Designing a minibinder against ribosome-binding factor A

The target is ribosome-binding factor A from Pseudomonadota: MKRPVKRAFPRARRIEAAIRDSVASMVLKGELKDPRLKQIVISGVEVSRDLQVATIYFIVLGERDQGVLAEQRKALGHAAGYIQRRLAHELELRRAPELRFLVDESFEQGSRIDELLRNL

The starting binder, 64 residues long: HPETREERERRLLREAIRRKLAENAGRVEELQRENPGMTPSDLRALIAMIIQLGIDEAERLIAQ

Modelled complex:
């Protein structure tokens, strides 16, 4: 699946950063209890212009067959309510965006990672 | 000489990234040990996530 290119808005960019920070921190610290979530990496977050939907892209460390990826996506869906509540609290939002989780399968991931590492 | 705004922002960025990498080095080693099938691409993705955490932190500090 191909991720669309989006122009960033200041508020949307801030919300994307907050979601990215919160979810990646939860993963690194092992705060998501589902064992299917112990080995994922957050590769990107995109928030819709109207701030109603956040798409969180992830990859699985090691095993990548479609069965494993489907289980991880399912586990993230089950955790979505908890993640959404934490985000609403941390960002002081009346409504946190609806969370959608997609596996990052694109060559665009490789380019984005290379860009981040290069800009150091 | 006093630091320019641009120099301050670059310094905050570098410091935040370095701090996040240092804080998570043990976790990275743990994940590598727990996942012997990790590819170099997987490791790069994990490091990139940590670098992005540093970038996000720096942006918050700059916004203050």
């Amino acid at each position: 699946m191909k991720r669309p290119v989006k122009r960033a808005f200041p508020r949307a960019r801030r919300i994307e950063a907050a979601i990215r920070d919160s979810v990646a921190s939860m993963v690194l610290k092992g705060e998501l209890k589902d064992p299917r979530l112990k080995q994922i990496v957050i590769s990107g977050v995109e928030v819709s212009r109207d701030l109603q939907v956040a798409t969180i892209y992830f990859i699985v460390l090691g095993e990548r067959d479609q069965g494993v990826l489907a289980e991880q996506r399912k586990a993230l869906g089950h955790a979505a309510g908890y993640i959404q509540r934490r985000l609403a609290h941390e960002l002081e939002l009346r409504r946190a965006p609806e969370l959608r989780f997609l596996v990052d399968e694109s060559f665009e991931q490789g380019s984005r990672i290379d860009e981040l590492l290069r800009n150091l | 000489h006093p630091e320019t705004r641009e120099e301050r922002e670059r310094r905050l960025l570098r410091e935040a990234i370095r701090r996040k990498l240092a804080e998570n080095a043990g976790r990275v080693e743990e994940l590598q040990r727990e996942n012997p099938g990790m590819t170099p691409s997987d490791l790069r993705a994990l490091i990139a996530m940590i670098i992005q955490l540093g970038i996000d932190e720096a942006e918050r500090l700059i916004a203050q």

The target site includes a helical stretch with R20, D21, A24 and L28, a strand with V41 and I42, a loop from L61 to R64, and a C-terminal helix with I113 and L116. The binder meets it mainly through its second helix and the preceding loop. Every structure and binding outcome here is a computer prediction, not a measurement. Edits always refer to the binder, and each candidate is built from and compared with the current lead, initially the starting design.

Binder loop residue N35 lies against target Q39 and hydrogen-bonds to it. What does N35L do? It ranks far worse, and the complex cannot be modelled reliably. Leucine's side chain cannot hydrogen-bond, which may matter in this sequence context.

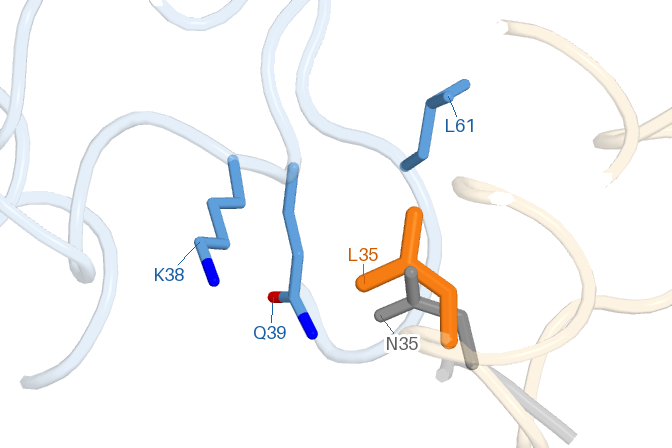
N35L beside target K38, Q39 and L61, with the old side chain gray, the new one orange and target residues blue. The close-ups each come from a single predicted structure, whose polar contacts are dashed; the text counts only contacts that most of the models share.

L13, in the binder's first helix, has no lasting contact with the target. Does L13I matter? It is predicted to boost binding and becomes the current lead. Isoleucine makes no lasting contact either, so the interface offers no explanation.

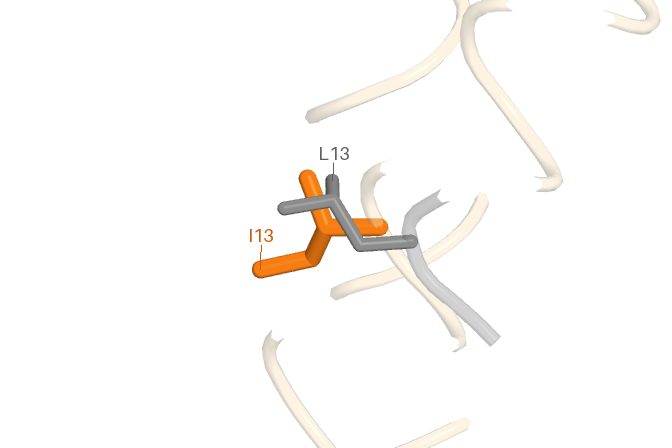
L13I, with no target residue near enough to be drawn.

In the second helix, L53 rests on target D21 and A24. How does L53V fare? Much worse, with no dependable placement on the target. Valine is shorter and branches next to the backbone, so it may fill the space poorly and suit the helix less.

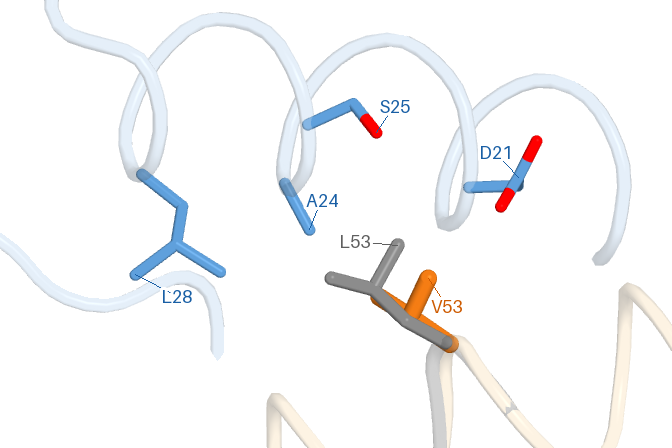
L53V laid onto the earlier design's pose, with target D21, A24, S25 and L28.

Along that helix, A45 grazes target V41, I59 and I113; Q52 lies against target R20 and hydrogen-bonds to R112; and D56 forms a salt bridge with R20, close to the target's like-charged D21. What of A45Q/Q52F/D56I? The candidate ranks far worse and yields no trustworthy complex. Losing polar partners for the arginines could contribute, but the three edits cannot be separated.

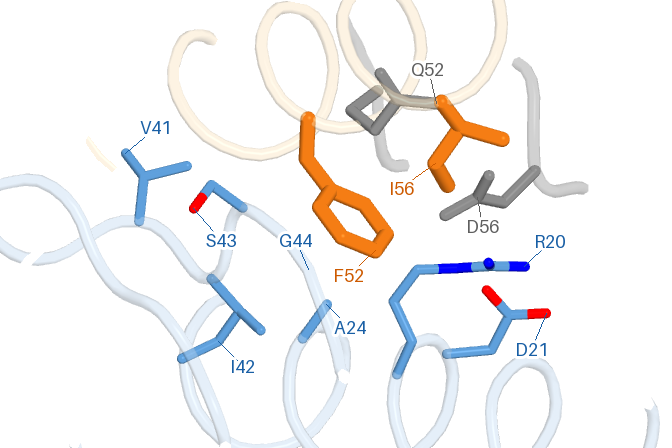
Q52F and D56I near target R20, D21, A24 and V41 to G44.

R10, in the first helix, has no regular target partner, N35 now leans on target L61, and M49, in the second helix, covers target A24, L28, V41 and I42. Where does R10K/N35L/M49Q land? It ranks better, and all three edits enter the current lead. K10 reaches target N119 and L120, hydrogen-bonding to the N119 backbone, while L35 touches Q39 and L61. Q49 keeps the packing on A24, L28 and V41 and hydrogen-bonds to the I42 backbone, plausibly because its amide suits a strand edge. Binder I13 also gains target L120. No single edit can take the credit, and the earlier penalty for N35L evidently depends on context.

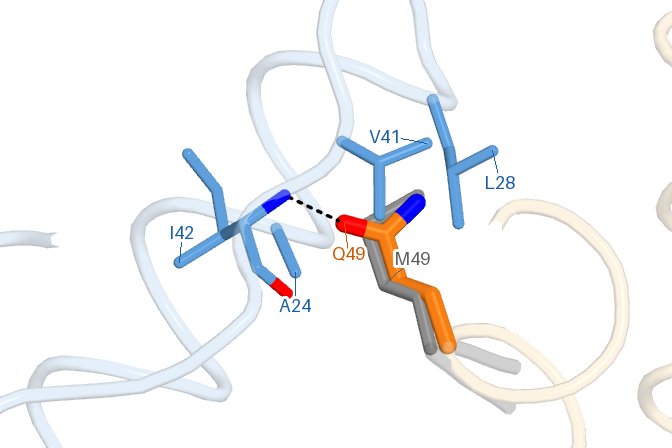
M49Q among target A24, L28, V41 and I42.

R44, in the second helix, lies against target I113. What follows from R44Q? The edit is predicted to diminish binding. Glutamine still touches I113, and binder L46 gains target L61, so the contacts do not account for the drop.

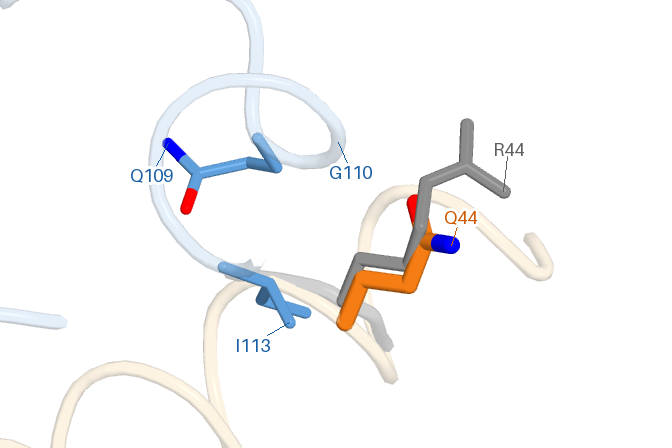
R44Q with target Q109, G110 and I113.

And R44K, which keeps the positive charge beside target I113? This also ranks worse. The I113 contact survives, though binder K10 loses target N119 and L120. Charge alone seems insufficient, and arginine's length or flat guanidinium group may matter.

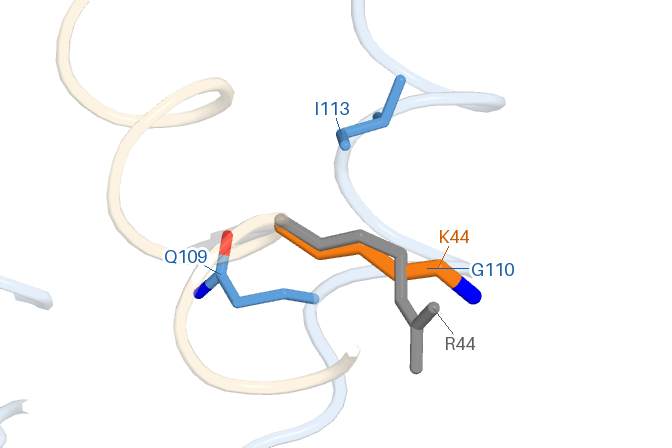
R44K with target Q109, G110 and I113.

L31, in the first helix, only brushes target K38 and L61. What happens with L31A? Predicted binding diminishes sharply, and the binder's position becomes uncertain. Such light contacts hardly explain this; perhaps leucine supports the binder's own fold.

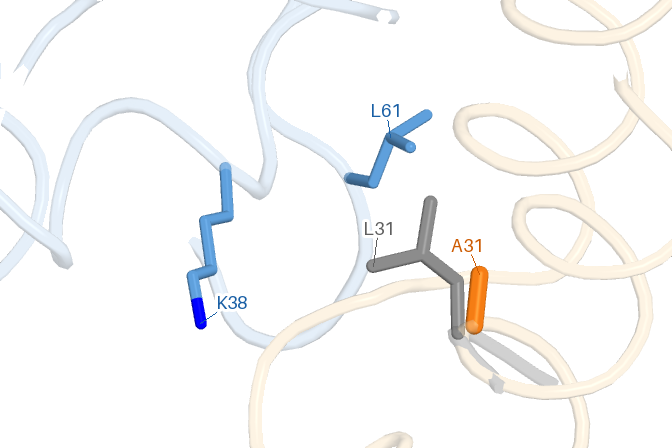
L31A laid onto the earlier design's pose, with target K38 and L61.

Binder I13 sits against the target's last residue, L120. How does I13Y compare? It ranks far worse. Tyrosine finds no consistent partner, binder I17 takes over L120, and K10 loses the target's tail. The large ring may fit badly where an aliphatic side chain serves.

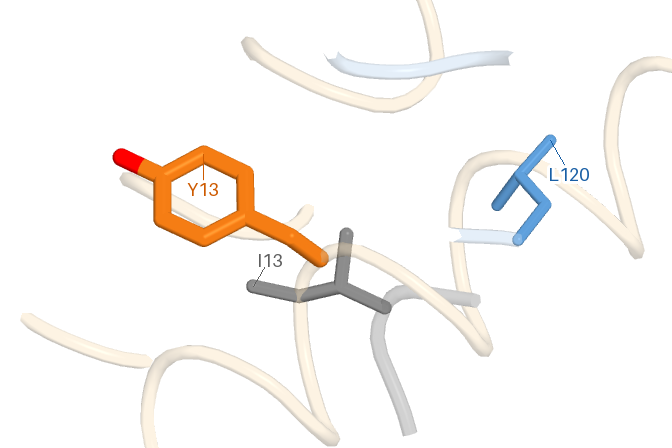
I13Y with target L120.

In the second helix, D42 touches target L61, hydrogen-bonds to the G62 backbone and forms a salt bridge with R64. Q49 holds its place by target A24, L28, V41 and I42, and I50 rests on L28. What does D42E/Q49N/I50M bring? A far worse ranking, without a credible modelled complex. Changing the reach of two polar side chains could break their bonds, although no one edit can be blamed.

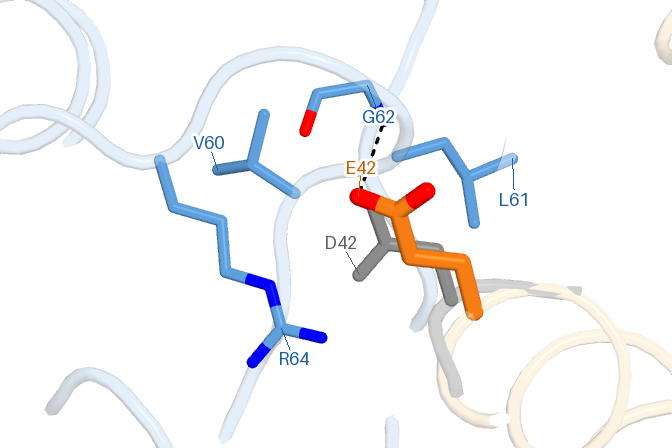
D42E beside target V60, L61, G62 and R64.

D56 pairs with target R20 while pressing against target D21. What is the effect of D56S? It is predicted to boost binding, and the current lead adopts it. Serine gives up the salt bridge and hydrogen-bonds to D21. Replacing repulsion between two acids with a small hydrogen-bond donor probably outweighs the lost pairing.

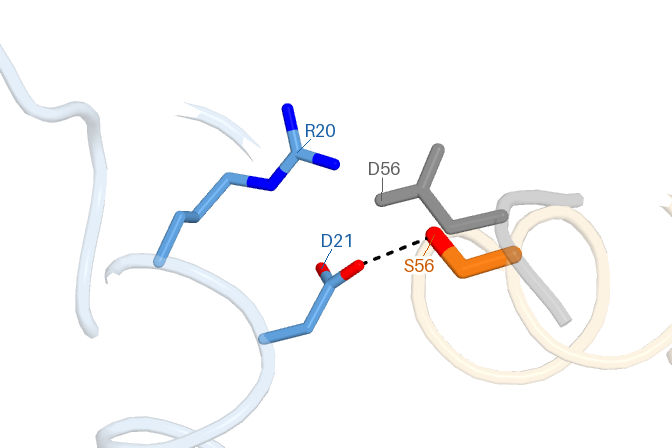
D56S with target R20 and D21.

R27, in the first helix, hydrogen-bonds to the backbones of target V27 and K38. Does reversing its charge with R27D register? The ranking is about the same, so the current lead stays. Aspartate merely skims target L28, while binder L53 gains target S25. Arginine's bonds appear dispensable.

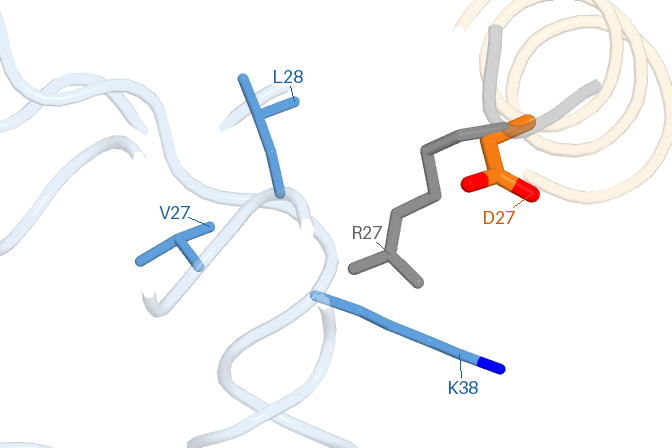
R27D with target V27, L28 and K38.

Binder loop residue G37 just reaches target G62 and E63. What about G37D? Predicted binding is essentially unchanged, and the edit is not kept. Aspartate touches G62 but sits near the negative E63, and binder P36 loses its backbone hydrogen bond to E63. A new salt bridge from binder E34 to target K38 may offset those costs.

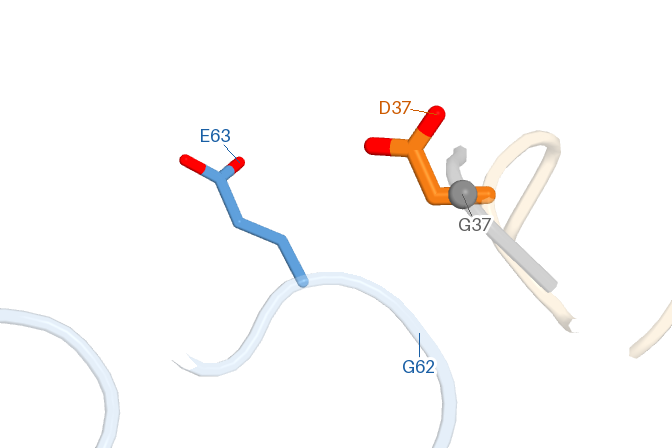
G37D with target G62 and E63.

A45 now touches target F107. How does the bulkier A45L do? It ranks level with the current lead, which keeps alanine. Leucine reaches target I59, L61 and I113, but binder M38 loses L61 and contacts with the target's tail rearrange. The added packing seems to be traded against other contacts.

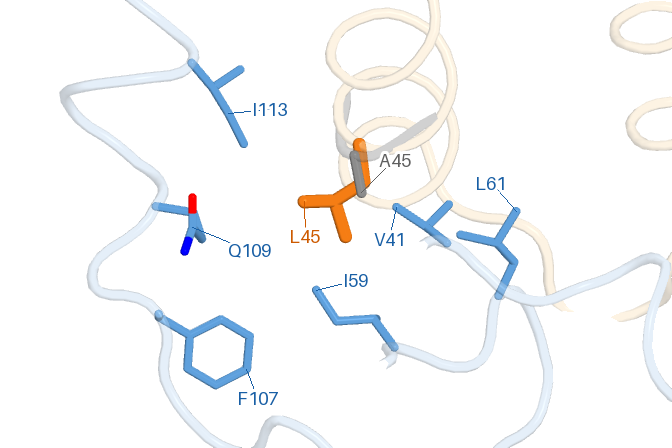
A45L among target V41, I59, L61, F107, Q109 and I113.

D42 still engages target L61, G62 and R64. What does D42G do? It is predicted to diminish binding. Glycine scarcely meets V60 and L61, and new contacts elsewhere, including a backbone hydrogen bond from binder T39 to target L61, do not compensate. The acid's hydrogen bond and salt bridge probably help secure this loop.

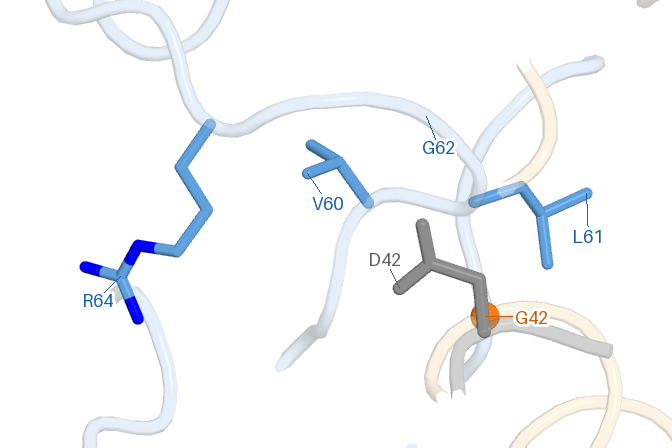
D42G with target V60, L61, G62 and R64.

Back at L53, over target D21 and A24, how does L53H fare? It ranks far worse. Histidine contacts S25 and L28 instead, and binder K10, I13 and I55 lose contacts near the target's C-terminus. Taken with valine, this suggests that the spot favors leucine's particular shape.

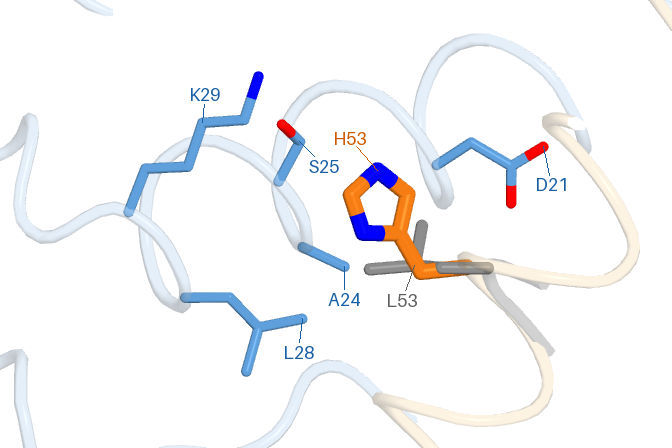
L53H with target D21, A24, S25, L28 and K29.

Binder L35 nestles against target Q39, L61 and G62. What changes with L35I? Little in the ranking, and leucine is retained. Isoleucine keeps Q39 and L61, so either shape appears to serve. Binder K10 loses its bond to target N119 here too, suggesting that this bond is not decisive.

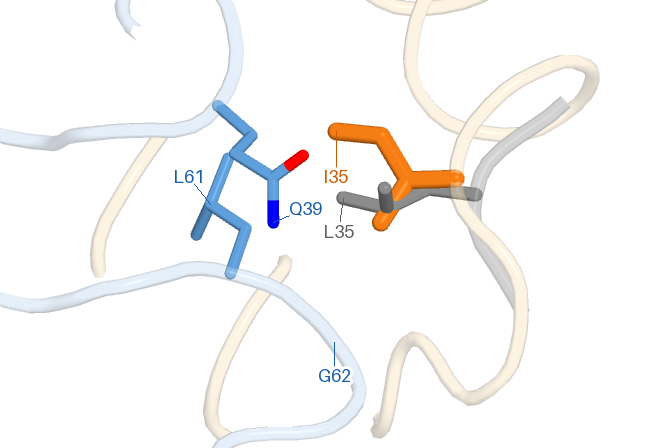
L35I with target Q39, L61 and G62.

S56 hydrogen-bonds to target D21. What does S56Y, with its hydroxyl on a ring, produce? A large drop in predicted binding. The binder shifts, tyrosine only grazes target R20 and D21, and binder L35 and I51 lose target L61 and L116 respectively. The ring is probably too large to put its hydroxyl where serine's sits.

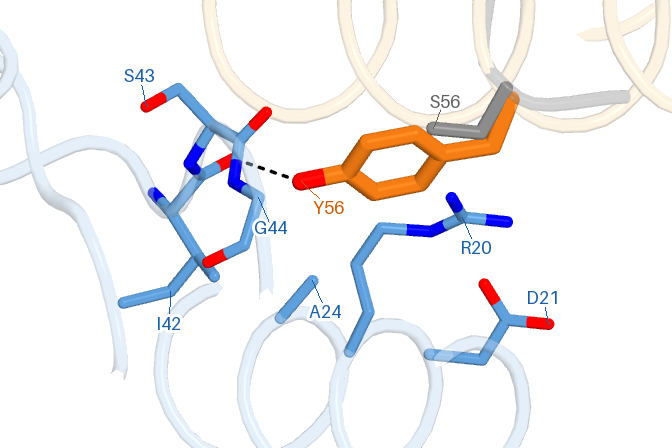
S56Y with the old binder laid onto the new pose, near target R20, D21, A24 and I42 to G44.

The best design overall carries R10K/L13I/N35L/M49Q/D56S. It ranks far better than the start, and its interface is modelled with confidence.

Its sequence is: HPETREEREKRLIREAIRRKLAENAGRVEELQRELPGMTPSDLRALIAQIIQLGISEAERLIAQ

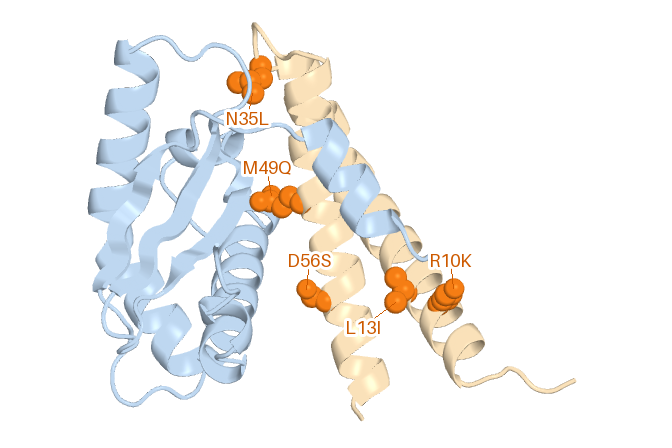
The final complex, with the target pale blue, the binder pale orange and side chains that differ from the start as orange spheres.

What does this target want from a binder? The predictions favor a helix that lays aliphatic side chains on its nonpolar surface: binder L46 on target V41 and L61, I50 on L28, L53 by A24, and I51 and I55 on L116. They favor well-placed polar groups too: aspartate at binder position 42 for target G62 and R64, and a small neutral donor at 56 for D21. Glutamine at 49, bonding to the target's I42 backbone, belongs to the favored design, though it is never tested alone.

Around that core, the predictions prefer arginine at binder position 44, leucine at 31 and isoleucine at 13, with leucine or isoleucine at 35 in the final context. Positions 27, 37 and 45 tolerate the single edits tried without gaining from them. The predictions argue against tyrosine at 13 or 56, valine or histidine at 53, removing the side chain at 42, and placing an acid against the target's D21.